Nanobody recognition of the exodeoxyribonuclease 7 small subunit

The target was the exodeoxyribonuclease 7 small subunit from Actinomycetes: MADEKPSYEQARAELAEIVAKLESGGVPLAESMQLWKRGEELAARCQEELDGARQLIDEARQQSQTGGEPPADLGQPSAEPLA

The starting nanobody, numbered sequentially along its chain, was: QVQLVESGGGSVQAGGSLRLSCAASGNTSGIYIMGWFRQAPGKEREGVAALSTILDKTYYADSVKGRFTVSLDNAKNTVYLQMNSLKPEDTALYYCAAGSTFVIKFFANLELYKYWGQGTQVTVSA

Modelled complex:
Amino acid sequence: MADEKPSYEQARAELAEIVAKLESGGVPLAESMQLWKRGEELAARCQEELDGARQLIDEARQQSQTGGEPPADLGQPSAEPLA
Amino acid sequence: QVQLVESGGGSVQAGGSLRLSCAASGNTSGIYIMGWFRQAPGKEREGVAALSTILDKTYYADSVKGRFTVSLDNAKNTVYLQMNSLKPEDTALYYCAAGSTFVIKFFANLELYKYWGQGTQVTVSA
């Protein structure tokens, strides 16, 4: 069967609700501890998705740039920018 | 292990603006808050602004609310602090910090931040 992991959007929304509850100050201690635990799980999930997206963007930029070179100067030999 | 490098400090007249940058590098796993602190001579380090790296929410000290804006460029892993309408009392060494809390109401609590930059000086003359 399909994995029931929450999407990034669902995880972010649930985390935001947990944060709002914890910031309100009205939650009993036992419930607060459970919310913190769940919040840590959701935060890690959100970060995994954000890190994955950033890595894909970086890879796309590297593939569209085949290695930059500095402009040549008449007064000095040029150097490879990747060195 | 995260390195934070601040830039953008300098001198400006009252009423002026500066934009600070904080580039984060290394393994940012478990880093959910990034914040700006400042310390004037003879004073304690105080929280200025912070943002959640995962919820895109921001918090500000009352003394800078409406004048300062914190933002994140996720693609560059860089946090900015836009400082407008600067006052002489904003003169301080500004530090970037990173931590693991996802509840950012407590952003000014120094103990929530594991990594710190070296600081960048902001001087506002009357």

All structures and outcomes here were predicted by a structural model, and none was verified by experiment.

The first mutant, Ile31→His/Phe102→Met/Lys105→His, ranked worse than the starting design, which remained the baseline. No reliable binding mode emerged. Originally, the backbone of Ile31 in CDR1 hydrogen-bonded to target Gln47. In CDR3, Phe102 lay against target Leu15, Trp36, Gly39, Glu40 and Ala43, and Lys105 hydrogen-bonded to target Glu23. Flexible methionine may have filled the ring's space poorly, and histidine lacks lysine's reach.

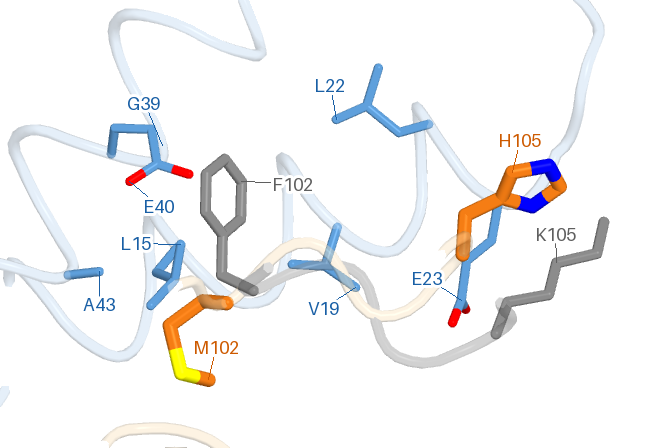
Phe102→Met and Lys105→His near target Leu15, Glu23 and Ala43, with old side chains gray, new ones orange and target residues blue. Each close-up shows one of several predicted models, with close polar atoms joined by dashes; only those that persist from model to model count as bonds in the text.

Ser29→Tyr/Tyr32→Ile/Phe102→Ser came out far behind and could not be docked with confidence. Ser29 had only grazed target Gln47, but Tyr32, also in CDR1, had covered target Ala43, Ala44 and Gln47. Small helical residues leave room for flat rings, and removing two rings at once probably cost much of the packing.

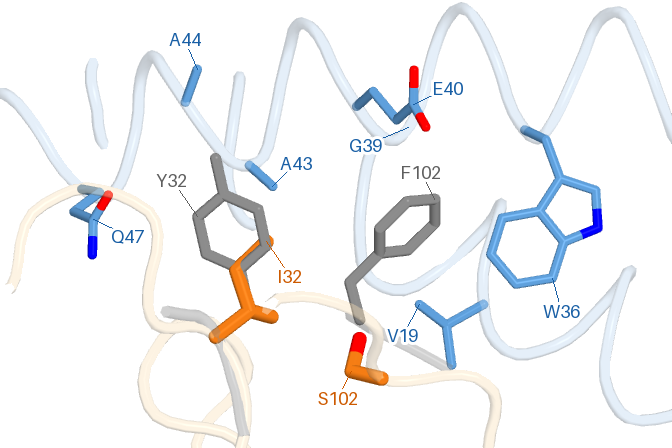
Phe102→Ser and Tyr32→Ile, overlaid on the baseline pose, near target Trp36, Ala43 and Gln47.

Gly30→Gln/Leu55→Trp/Val103→Asn was predicted to be strongly deleterious, leaving the binding mode uncertain. The backbone of Gly30 had bonded to target Gln47. Leu55 in CDR2 had touched target Leu15 and made a backbone hydrogen bond to Arg12, while Val103 had rested on target Leu22, Glu23 and Trp36. Polar asparagine plausibly suited that largely hydrophobic patch poorly.

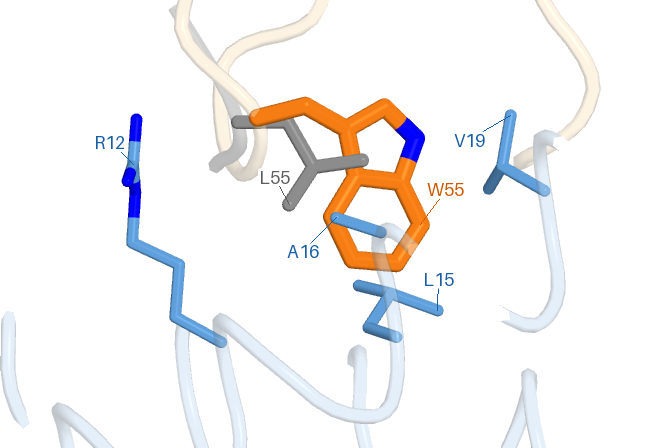
Leu55→Trp, overlaid on the baseline pose, beside target Arg12, Leu15, Ala16 and Val19.

Ser29→Asn/Tyr32→Phe ranked worse, again without a dependable pose. Phenylalanine retained the ring that had covered the target's two alanines, and Ser29 had made little contact, so the old contacts offered no clear explanation.

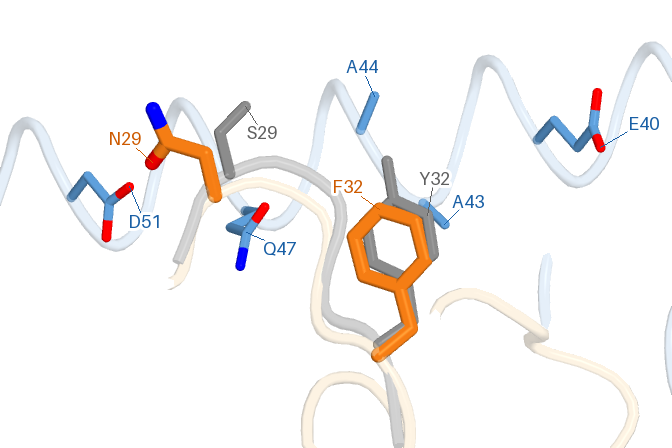
Tyr32→Phe and Ser29→Asn near target Ala43, Ala44 and Gln47.

With Ser29→Tyr/Tyr32→Glu, the nanobody fell far behind and found no convincing placement. Glutamate replaced a ring with a negative charge facing a nonpolar patch on an acidic helix. That was a likely liability, although the bulk added at position 29 could also have contributed.

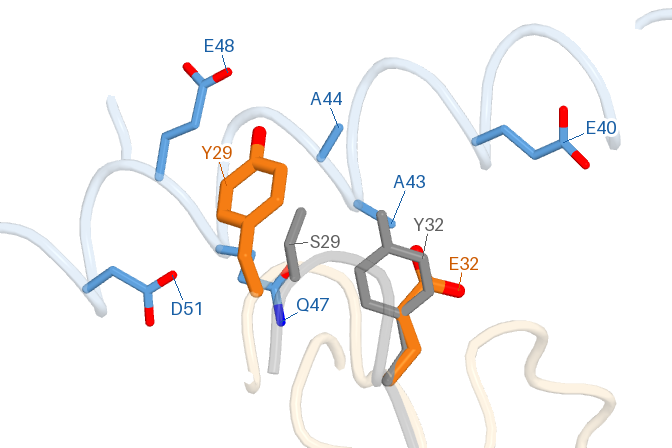
Tyr32→Glu and Ser29→Tyr, overlaid on the baseline pose, near target Glu40, Ala44 and Gln47.

Leu55→Tyr/Tyr59→Phe was predicted to be roughly neutral and was not retained. Tyr55 lay against target Arg12, Leu15 and Val19 but lacked leucine's backbone bond, while the backbone of nanobody Ile54 gained a bond to target Tyr8. Phe59, lacking a hydroxyl, lost the hydrogen bond to target Glu23. Gains and losses in CDR2 may have cancelled.

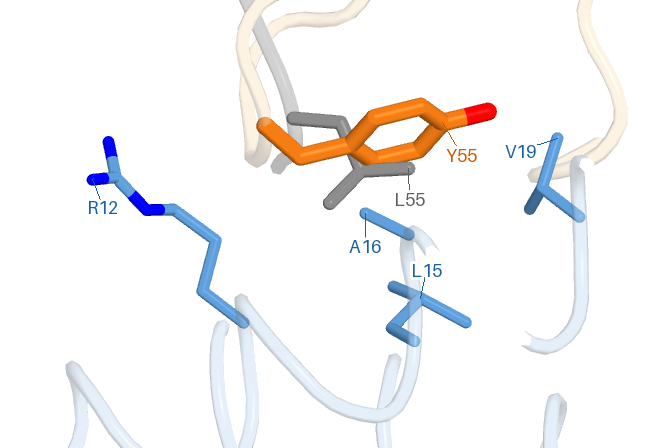
Leu55→Tyr beside target Arg12, Leu15, Ala16 and Val19.

Tyr32→Phe/Tyr59→Arg/Glu111→Gly ranked better and became the baseline. Phe32 kept tyrosine's contacts, and Arg59 replaced the hydrogen bond to target Glu23 with a salt bridge. Position 111 in CDR3 made no lasting contact in either form. Further salt bridges joined nanobody Lys57 to target Glu23 and nanobody Asp56 to target Arg12. The backbone of Ile54 also bonded to Arg12, though its packing on target Ala43 and Leu50 was lost. Better charge pairing was a plausible cause, but no single mutation could be credited.

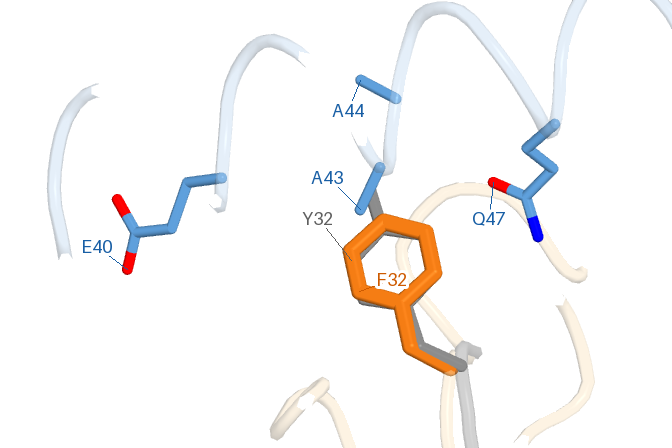
Tyr32→Phe near target Glu40, Ala43, Ala44 and Gln47.

Thr28→Ser/Ile104→Phe came out behind this baseline. Ser28 in CDR1 preserved the backbone bond to target Gln47, and Phe104 in CDR3 made one to target Glu23, which isoleucine had only brushed. Ile54 regained target Ala43, while Leu55 lost target Val19. These small exchanges did not clearly account for the decline.

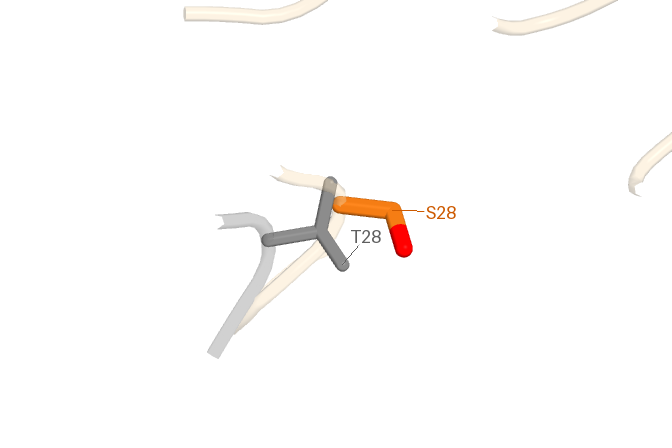
Thr28→Ser, with no target residue close enough to be drawn.

Phe106→Glu/Lys114→Asp was predicted to be beneficial, and both mutations were carried forward. Neither CDR3 position held a steady contact with the target before or after. Any effect was presumably indirect, perhaps through the loop's conformation.

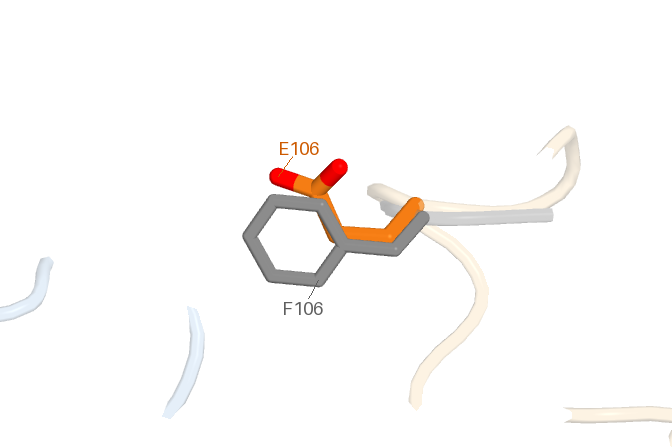
Phe106→Glu, with no target residue near enough to be shown.

Next, Ile33→Ala/Asp56→Glu/Thr101→Ser came out ahead and became the baseline. Position 33 in CDR1 stayed out of steady contact, and Ser101 in CDR3 skimmed target Trp36 as threonine had. Glu56 gave up the salt bridge to target Arg12, Phe102 lost target Ala43, and the backbone of Lys105 lost its bond to target Glu23. The contacts therefore did not explain the gain, though they suggested that the Arg12 bridge was dispensable.

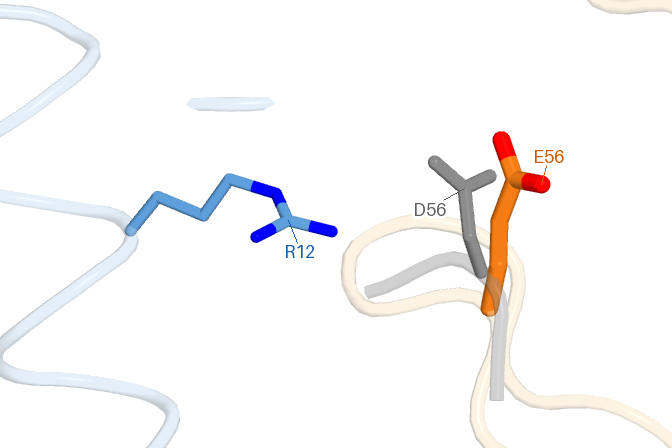
Asp56→Glu beside target Arg12.

Ile54→Thr/Lys57→Arg ranked far worse, with no trustworthy pose. In the baseline, Ile54 nestled against target Leu15, Ala43, Cys46 and Gln47, and Lys57 paired with target Glu23. Since arginine conserved the charge, the smaller, more polar threonine in a hydrophobic site was the likelier cause.

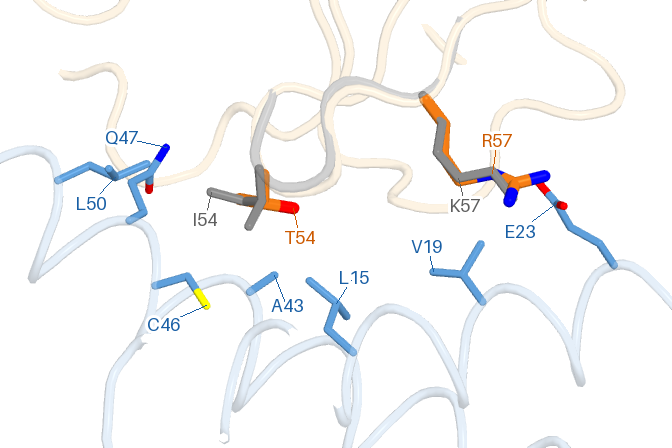
Ile54→Thr and Lys57→Arg, overlaid on the baseline pose, near target Leu15, Glu23 and Cys46.

Gly30→Tyr/Ser101→Met/Lys105→Asn was predicted to be deleterious. Tyr30 reached target Ala44, but the backbone bonds from nanobody positions 28, 30 and 31 to target Gln47 all disappeared. Met101 made no steady contact, Asn105 touched target Glu23 without lysine's hydrogen bond, and Val103 traded target Glu23 for Val19. A side chain at position 30 may have disturbed a loop shape that glycine allowed.

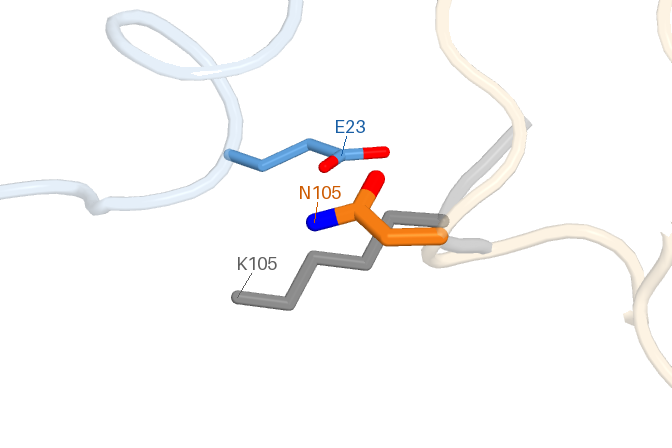
Lys105→Asn beside target Glu23.

Ser29→Thr/Phe32→Gln/Val103→Gln finished far behind, and its placement was unresolved. Beyond the modest change next to target Gln47, it substituted polar amides for the ring over the target's alanines and the valine against target Leu22 and Trp36. Both patches probably needed nonpolar partners.

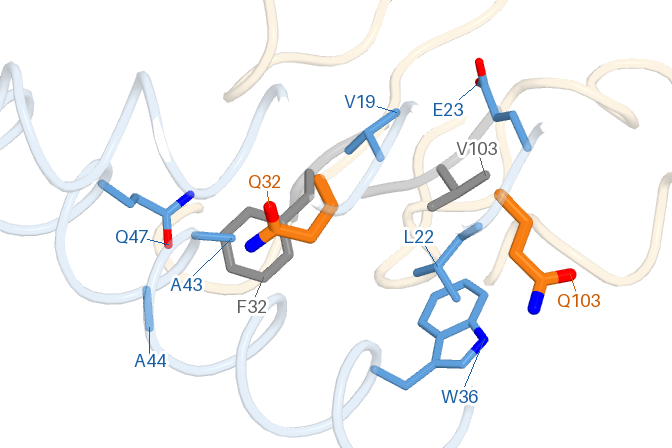
Val103→Gln and Phe32→Gln, overlaid on the baseline pose, near target Leu22, Trp36 and Ala44.

For Gly30→Arg/Leu55→Pro/Ser101→Arg, the ranking was far worse and the pose indeterminate. Baseline Leu55 spanned target Arg12, Leu15, Ala16 and Val19 and bonded to Arg12 through its backbone. Proline could have shortened that reach and distorted CDR2, while the arginines added bulk where small residues had approached target Gln47 and Trp36.

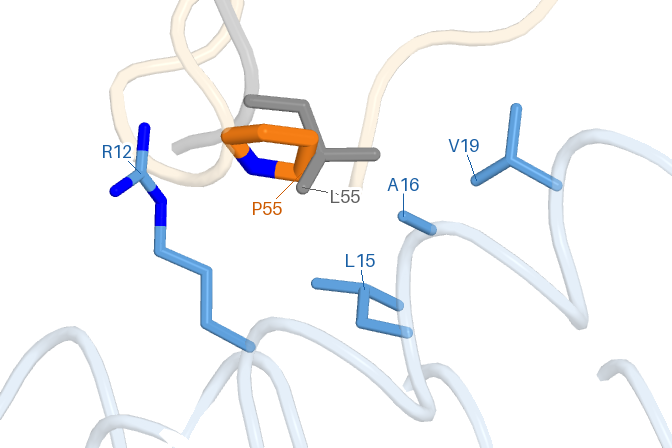
Leu55→Pro beside target Arg12, Leu15, Ala16 and Val19.

Thr28→Ala/Ile54→Ala was predicted to be strongly deleterious. The nanobody shifted on the target, yet Ala28 kept the backbone bond to target Gln47. Ala54 made a backbone bond to target Arg12 but none of isoleucine's packing, pointing to the emptied hydrophobic site as the probable cause.

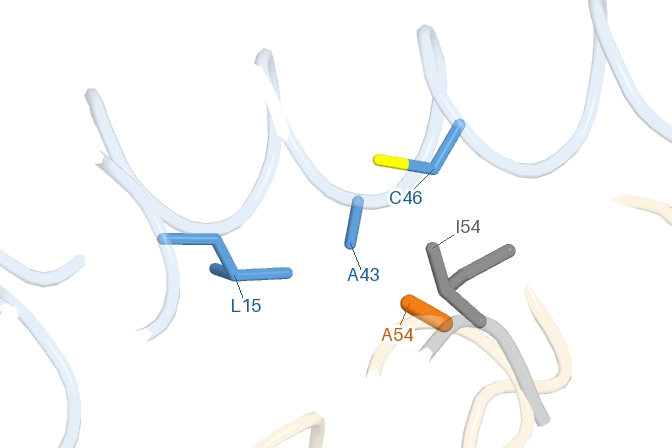
Ile54→Ala near target Leu15, Ala43 and Cys46, with the old nanobody overlaid on the new pose.

Gly30→Asp/Ile54→Met/Phe102→Gln ranked far worse and yielded no credible pose. It altered the glycine at target Gln47, the branched side chain at target Cys46, and the ring that now contacted target Leu15, Val19, Leu22, Trp36, Gly39 and Glu40. Glutamine seemed ill suited to that greasy surface, but the three effects could not be separated.

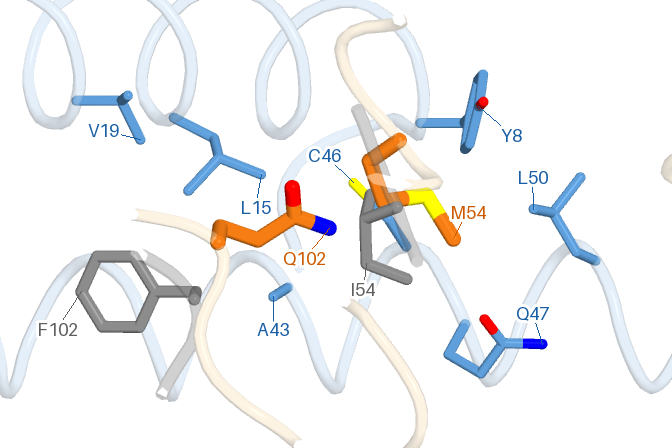
Ile54→Met and Phe102→Gln near target Leu15, Val19, Ala43 and Cys46.

The best design carried Tyr32→Phe/Ile33→Ala/Asp56→Glu/Tyr59→Arg/Thr101→Ser/Phe106→Glu/Glu111→Gly/Lys114→Asp. It ranked far better than the start, with moderate confidence in its predicted interface. Its sequence was: QVQLVESGGGSVQAGGSLRLSCAASGNTSGIFAMGWFRQAPGKEREGVAALSTILEKTRYADSVKGRFTVSLDNAKNTVYLQMNSLKPEDTALYYCAAGSSFVIKEFANLGLYDYWGQGTQVTVSA

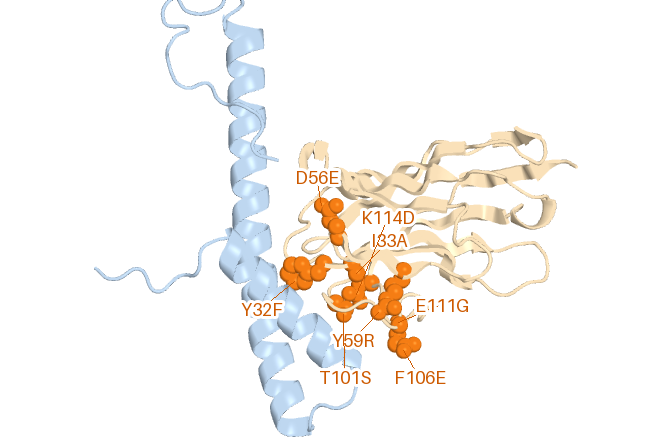
The final complex, with the target pale blue, the nanobody pale orange and side chains differing from the start as orange spheres.

The predictions favored nonpolar cover for the target's helices: a ring at nanobody position 32 over Ala43 and Ala44, isoleucine at 54 against Leu15 and Cys46, leucine or possibly tyrosine at 55, and Phe102 and Val103 against Leu22 and Trp36. Around this core, they favored Lys57, Arg59 and Lys105 facing target Glu23, and a CDR1 backbone, including Gly30, bonded to target Gln47. Framework Asn74 and Asn77 also hydrogen-bonded to target Arg54, though neither was varied.

Since mutations always came in groups, these preferences remained inferences. They argued against shrinking or adding polarity to the core side chains, placing proline at 55, or replacing Gly30. Every mutant altered at Ser29 also ranked worse, despite that residue's slight contact.